The target is the UPF0122 protein DEO89_03575 from Eubacteriales. The site considered here lies across its helices and mixes hydrophobic with charged side chains.

Target sequence: MDEIVRLSYLYDFYGPLLKEKQRQIFENYVLDDYSLSEIAGEYGMTRQGVHDIVKRSSEKLEEYESKLKLYRRFQGARERLEKVEELVRGEDLQNAEKIRSLTHEVYEML

The binder is a nanobody, starting as: QVQLQESGGGLVQPGGSLRLSCAASGTIFIFLRPGWYRQAPGKERELVASIRVFGSLNYAESVEGRFTISRDNVKNTLYLQMNSLKPEDTAMYYCRDRASGSWGQGTQVTVSS

Predicted complex (target, then binder):
Amino acid sequence: MDEIVRLSYLYDFYGPLLKEKQRQIFENYVLDDYSLSEIAGEYGMTRQGVHDIVKRSSEKLEEYESKLKLYRRFQGARERLEKVEELVRGEDLQNAEKIRSLTHEVYEML
Amino acid sequence: QVQLQESGGGLVQPGGSLRLSCAASGTIFIFLRPGWYRQAPGKERELVASIRVFGSLNYAESVEGRFTISRDNVKNTLYLQMNSLKPEDTAMYYCRDRASGSWGQGTQVTVSS
Repeated sequence: MDEIVRLSYLYDFYGPLLKEKQRQIFENYVLDDYSLSEIAGEYGMTRQGVHDIVKRSSEKLEEYESKLKLYRRFQGARERLEKVEELVRGEDLQNAEKIRSLTHEVYEML
Repeated sequence: QVQLQESGGGLVQPGGSLRLSCAASGTIFIFLRPGWYRQAPGKERELVASIRVFGSLNYAESVEGRFTISRDNVKNTLYLQMNSLKPEDTAMYYCRDRASGSWGQGTQVTVSS
């Protein structure tokens, strides 16, 4: 998975726990797709200074995820629901047991 | 893969309304991480509204209270209802899936008297 995509998920889960200055710069990077150079120009900073803030924010988000695992649980649930959708689209009566099993697994992941 | 097609743009008077649509294909719609972005001439692209992972909505301050993002999971369509439009809302509006990074081609919104 693309690192930016992962970080944007972690931000959806844990972003409110970051300090406000970190949030603004990190949002520009992961949500608005600004380059480090564009952010540096906007905030009157060096590119390296922006990179360091993004790195520290990323490390903090990963620390929260290592303890709370909300993204990992979301990924597991998504994978099971994607399989359910494929089985339902197939319109095969034999899929009923597989659908029930996958939905039970989703319940247990939450 | 993920393909996004915007529609609904046009010319409108200040105070008017428009509803933008974004049709999505190439993936299971409920797993899109959808958002609307806009770019005015000579300005950087900005996020206007998005739907977060658990369904909570995010709006730029400049549009909060006037714009409403929504989705129809049966029709695989993302919407942006834009009310009380102002000249500063004039921009090219883009639909984006933040999970795949895919963009639509954009639809122009022009607010002028």

Numbering runs sequentially along each chain rather than by an antibody scheme, and every swap is in the binder. All structures and binding effects here are computed, and none is measured. Each mutant is made from the working design, the best one so far.

How does S56R, in CDR2, alter the way the binder recognises the target?

Prediction: Recognition worsens. Neither the starting design nor this mutant can be placed reliably on the target, so contacts cannot explain the loss.

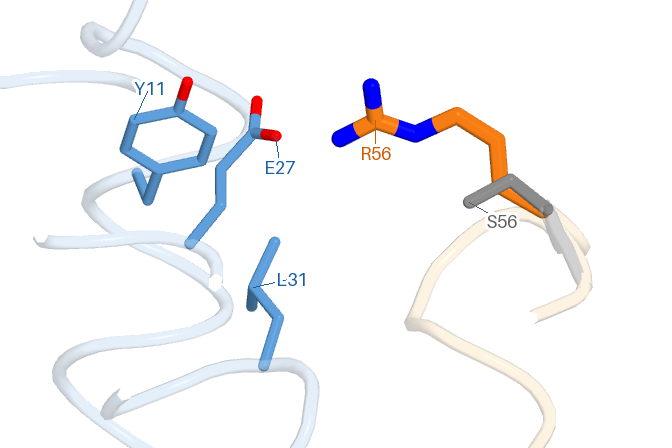
S56R near target Y11, E27 and L31, with the old binder overlaid on the new pose (old side chain gray, new orange, target residues blue). Dashes in these pictures mark polar contacts in a single prediction; some don't hold up in repeat predictions, and the text doesn't count them.

What's the verdict on R52T and N58H in CDR2, with A99S in CDR3?

Prediction: Favourable, with improved binding, and this becomes the working design. A defined pose appears: T52 rests against target D12, the new hydroxyl of S99 hydrogen-bonds to target Y9, and H58 grazes target E27. Compact threonine may fit where arginine is too long, but no single swap can take the credit.

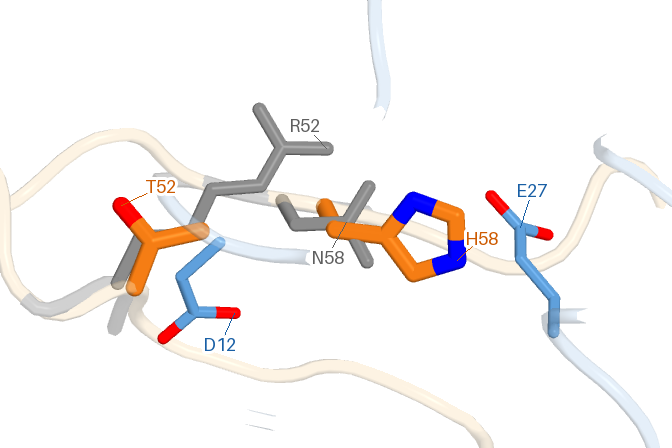
R52T and N58H with target D12 and E27.

Is combining I28Y, V53R, R96H and R98K neutral as far as binding goes?

Prediction: No, it's detrimental, and the pose becomes uncertain. In the working design, I28 of CDR1 lies against target E82 and E85, V53 meets target D12, F13 and F74, and R96 and R98 form salt bridges with target D33 and D12 respectively. Arginine may suit the aromatic patch poorly, while mostly uncharged histidine would weaken a salt bridge.

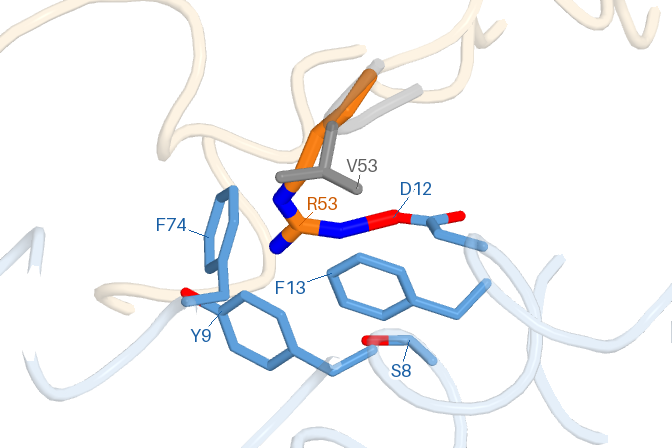
V53R with target S8, Y9, D12, F13 and F74.

Do T52R, V53P, F54L and R98K compromise recognition of the target?

Prediction: Yes, recognition is compromised, and no reliable pose remains. Three consecutive CDR2 residues covering target D12, F13 and F74 change together. Restoring the long arginine at 52 may crowd this region, though the cause is not isolated.

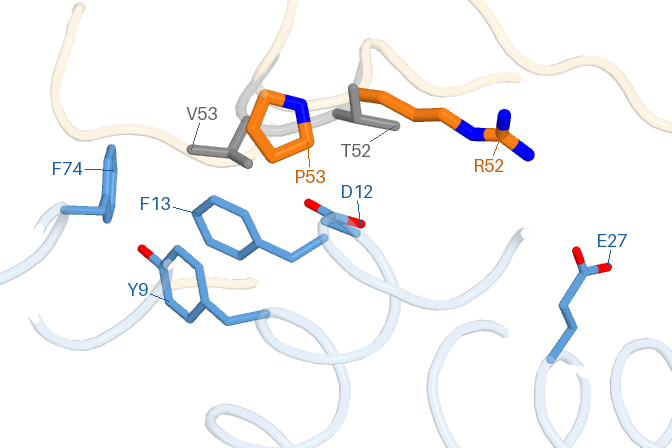
V53P and T52R overlaid on the earlier pose, with target Y9, D12, F13, E27 and F74.

How do F31Y, V53A, R98Q and S99G alter recognition?

Prediction: It worsens greatly, leaving the placement unresolved. F31 normally leans on target R78, L81 and E82, where an added hydroxyl may fit badly. The other swaps trim a hydrophobic contact and remove the charge paired with target D12 and the hydroxyl bonded to target Y9.

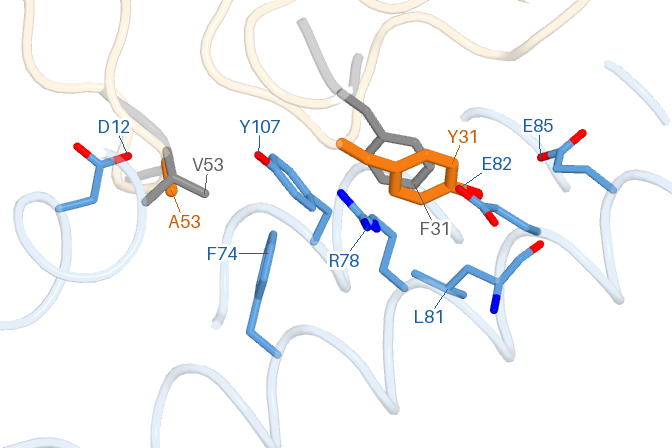
F31Y and V53A with target D12, F74, R78, L81, E82, E85 and Y107.

What's the verdict on V53K alone?

Prediction: Unfavourable, with weaker binding and no dependable pose. Valine sits against the rings of target F13 and F74 while its backbone hydrogen-bonds to target D12. Lysine probably pays a price for bringing a long, charged chain onto those rings, even with an acid nearby.

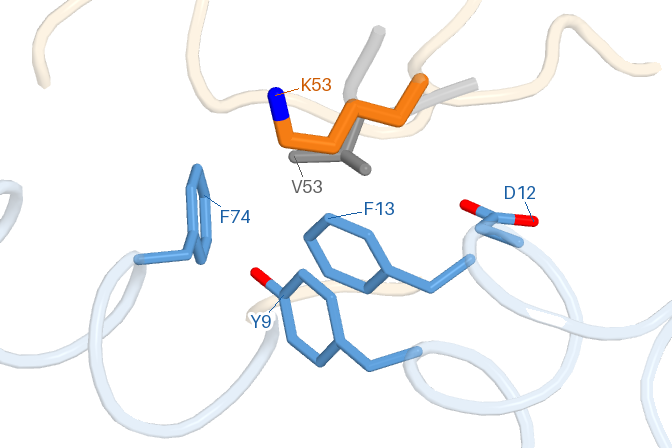
V53K with target Y9, D12, F13 and F74.

Are I28N, R33H, T52V and R98S together neutral for binding?

Prediction: No, they're highly detrimental, and the pose is lost. R33 in CDR1 hydrogen-bonds to target S8, lies along target Y9 and, like R98, pairs with target D12. Giving up both salt bridges to that aspartate plausibly accounts for part of the damage.

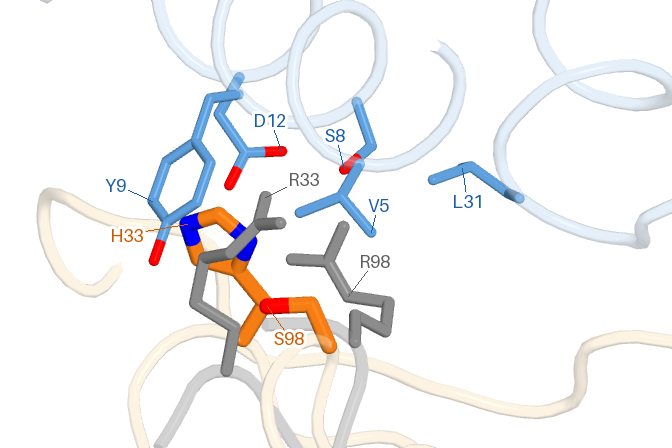
R33H and R98S overlaid on the earlier pose, with target V5, S8, Y9, D12 and L31.

Does F54L by itself compromise recognition?

Prediction: No, recognition improves, and the swap joins the working design. Leucine contacts target F13 just as phenylalanine does, so an aromatic ring appears unnecessary. The smaller side chain may fit more comfortably, but the contacts do not explain the gain.

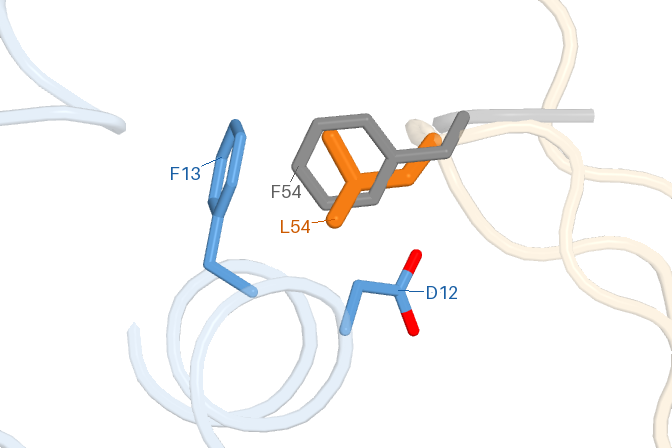
F54L with target D12 and F13.

How do F31R, T52N, V53R and L54I change the way the binder recognises the target?

Prediction: Recognition worsens sharply, with no trustworthy pose. Arginines replace F31, beside target L81 and R78, and V53, among target Y9, F13 and F74. Both probably bring charge onto nonpolar surface, and target R78 may also repel the arginine at 31.

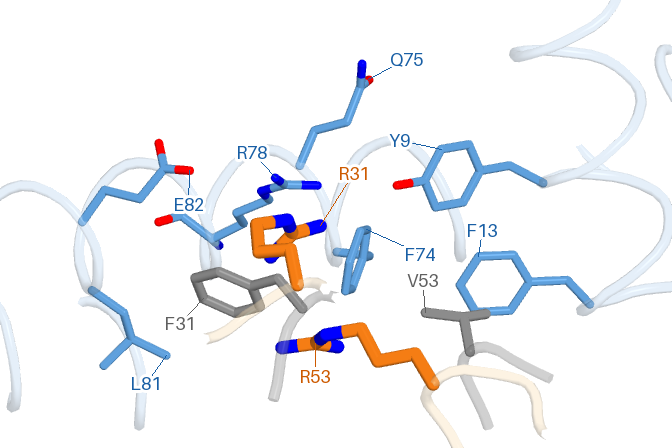
V53R and F31R overlaid on the earlier pose, with target Y9, F13, F74, Q75, R78, L81 and E82.

What's the verdict on T52P, R96G, R98I and S99I?

Prediction: Very unfavourable, with much weaker binding and an uncertain placement. CDR3 loses the groups that pair with target D33 and D12 and hydrogen-bond to target Y9. Proline at 52 may also distort CDR2.

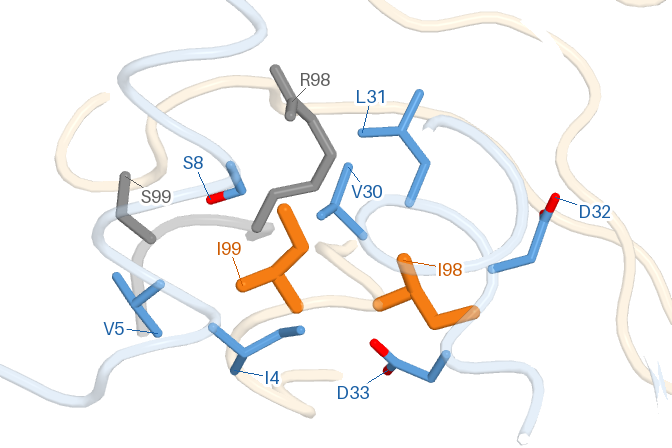
S99I and R98I overlaid on the earlier pose, with target I4, V5, S8, V30, L31, D32 and D33.

Is the CDR3 mutant R96Y, R98Y, S99I neutral for binding?

Prediction: No, it's strongly detrimental, and again no clear pose emerges. The same two salt bridges and hydrogen bond are given up, now with CDR2 intact. This suggests that bulky, uncharged side chains cannot stand in for this loop's polar contacts.

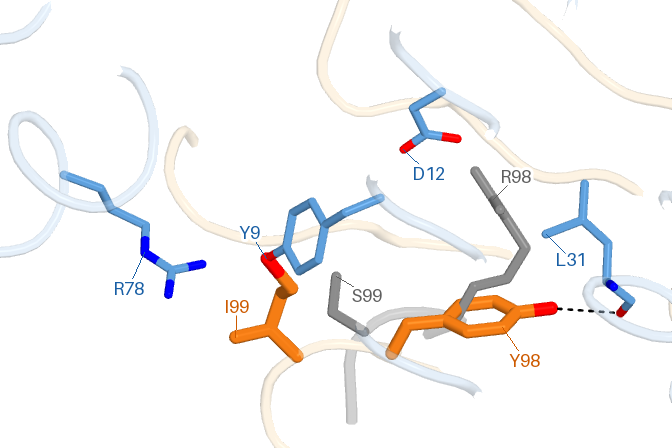
R98Y and S99I with target Y9, D12, L31 and R78.

Do F31W, V53I and R96K compromise recognition?

Prediction: No, recognition is essentially unaffected, and the working design stays. W31 keeps phenylalanine's partners and reaches target F74, I53 still meets target F13 and F74, and K96 preserves the salt bridge to target D33. Conserving each position's chemistry seems tolerated, although a hydrogen bond between binder R45 and target Y34 disappears.

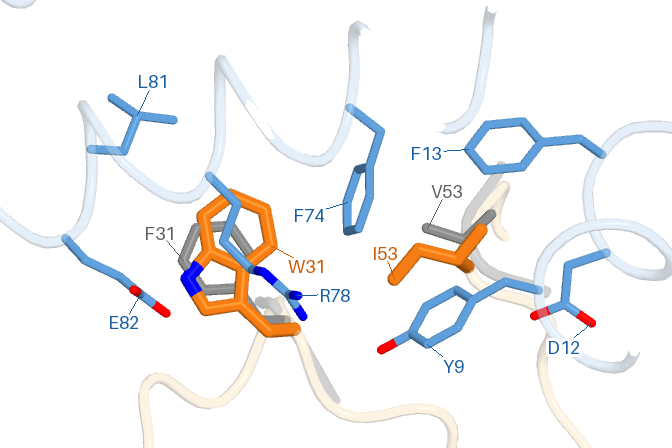
V53I and F31W with target Y9, D12, F13, F74, R78, L81 and E82.

How do R33K, V53I and S99R alter recognition?

Prediction: It worsens. K33 keeps the salt bridge to target D12 but loses arginine's hydrogen bonds to target S8. R99 gives up serine's bond to target Y9 and pairs with target E82, while approaching the positive target R78. Lost hydrogen bonds and repulsion may outweigh the new pairing.

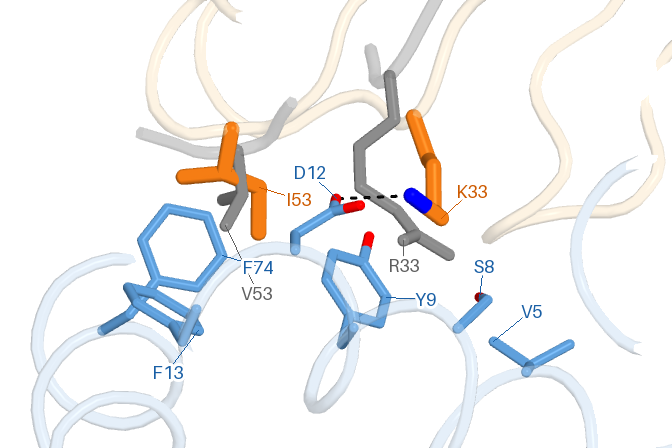
V53I and R33K with target V5, S8, Y9, D12, F13 and F74.

What's the verdict on F31L, R33E, T52S and V53L?

Prediction: Unfavourable, with far weaker binding and no settled pose. R33E puts a negative charge where arginine pairs with target D12. Repulsion is a likely contributor, though the three milder swaps also reshape contacting side chains.

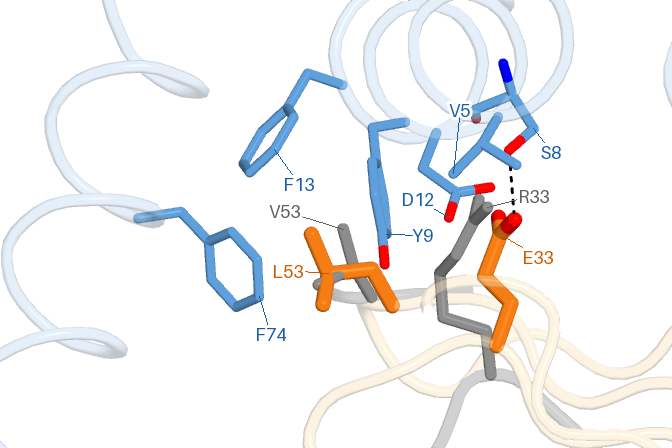
V53L and R33E with target V5, S8, Y9, D12, F13 and F74.

Are I28L, R33L, V53P and S56R neutral as far as binding goes?

Prediction: No, they're highly beneficial, and all four enter the working design. The pose shifts. L33 gives up arginine's polar bonds and lies against target V5, S8 and Y9. Position 56, previously without a lasting contact, now supplies a salt bridge to target D12, hydrogen-bonds to its backbone and touches target P16. P53 sits against target Y9 and F74, while L28 only brushes target L81 and E85. Binder T27 gains a hydrogen bond to target E82, and the backbone of F31 gains one to target Y9.

Plausibly, R56 takes over the aspartate and frees position 33 for nonpolar contact. S56R alone fares worse in the starting design, and V53P appears in an earlier losing mutant, so their value probably depends on their neighbours.

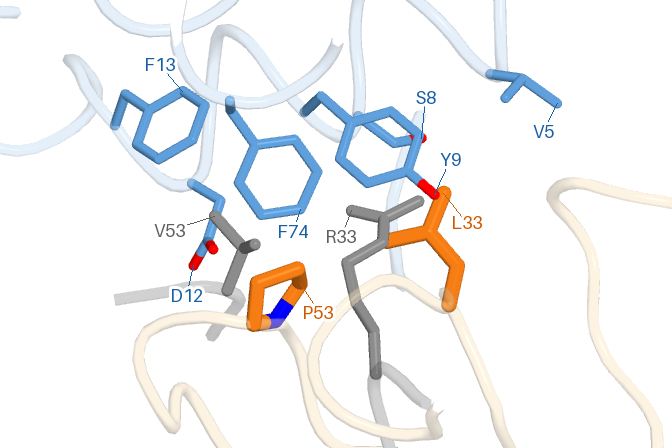
R33L and V53P with target V5, S8, Y9, D12, F13 and F74.

Do G26D, F31Y, L32P and R98T compromise recognition?

Prediction: Yes, severely, and the pose moves. F31 nestles among target F74, A77, R78 and L81, whereas none of the three new CDR1 residues holds a stable contact. T98 loses arginine's hydrogen bonds to target S8 and V30. Proline may bend CDR1 away, or tyrosine's hydroxyl may resist burial.

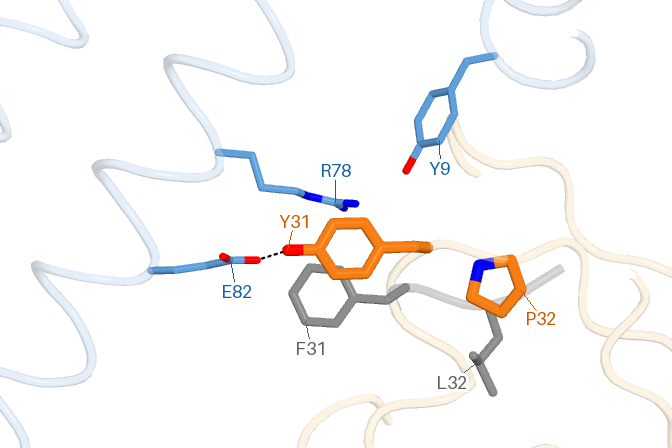
F31Y and L32P with target Y9, R78 and E82, the old binder overlaid on the new pose.

How do F31D, T52F, P53V and R56P alter recognition?

Prediction: It worsens greatly, with another shift in pose. D31 trades the ring's hydrophobic contacts for a salt bridge to target R78, close to the like-charged target E82. P56 loses arginine's hold on target D12. F52 reaches target Y11 and V53 recovers its earlier contacts, apparently without making up the difference.

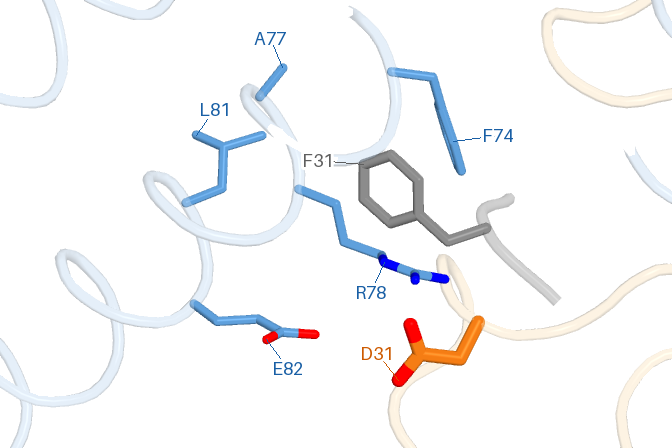
F31D with target F74, A77, R78, L81 and E82.

What's the verdict on L32N?

Prediction: Neutral. Binding is about unchanged, and the swap is not kept. Either side chain only skims target Y9 and R78, which may explain the tolerance. Nearby, binder T27 loses target E82 while I30 and F31 gain target Y107.

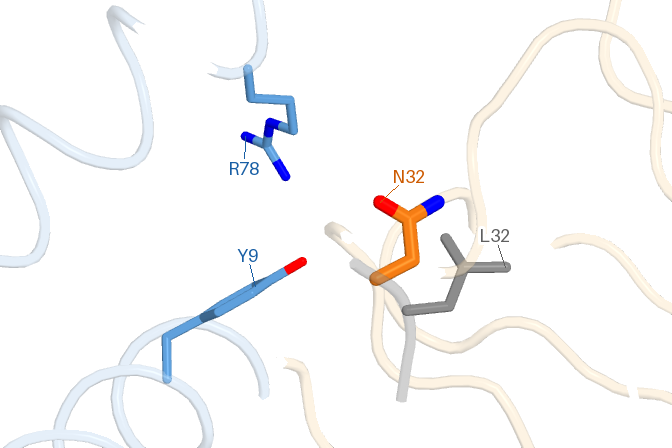
L32N with target Y9 and R78.

The best design overall carries I28L, R33L, R52T, V53P, F54L, S56R, N58H and A99S. It is predicted to bind far better than the start, with moderate confidence in its interface.

Final sequence: QVQLQESGGGLVQPGGSLRLSCAASGTLFIFLLPGWYRQAPGKERELVASITPLGRLHYAESVEGRFTISRDNVKNTLYLQMNSLKPEDTAMYYCRDRSSGSWGQGTQVTVSS

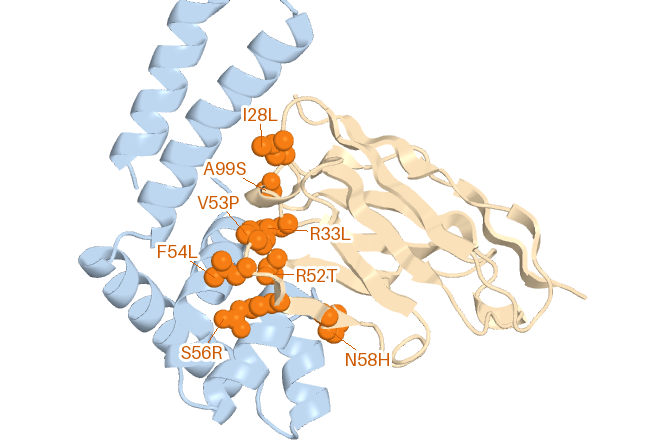
The whole final complex, with the target pale blue, the binder pale orange and side chains that differ from the start as orange spheres.

The predictions favour a binder that covers the target's hydrophobic surface while giving target D12 polar partners. The cover comes from phenylalanine at 31 against target F74, A77, R78 and L81 (tryptophan appears tolerated in the earlier pose), leucine at 33 by target V5 and Y9, a compact nonpolar residue such as proline at 53, and leucine at 54 on target F13. Target D12 is met by threonine at 52, the backbone of 54 and a well-placed arginine, finally at 56. Around these, hydrogen bonds run from T27 to target E82, from H58 to target D32 and from R98 to target S8 and V30, while a small serine at 99 fits beside target Y9.

The clearest thing to avoid is a long, positive side chain at 53. On the evidence of combined swaps, the predictions also disfavour charge or tyrosine at 31, an acid at 33, bulk at 52 or 99, and stripping CDR3 of its positive residues.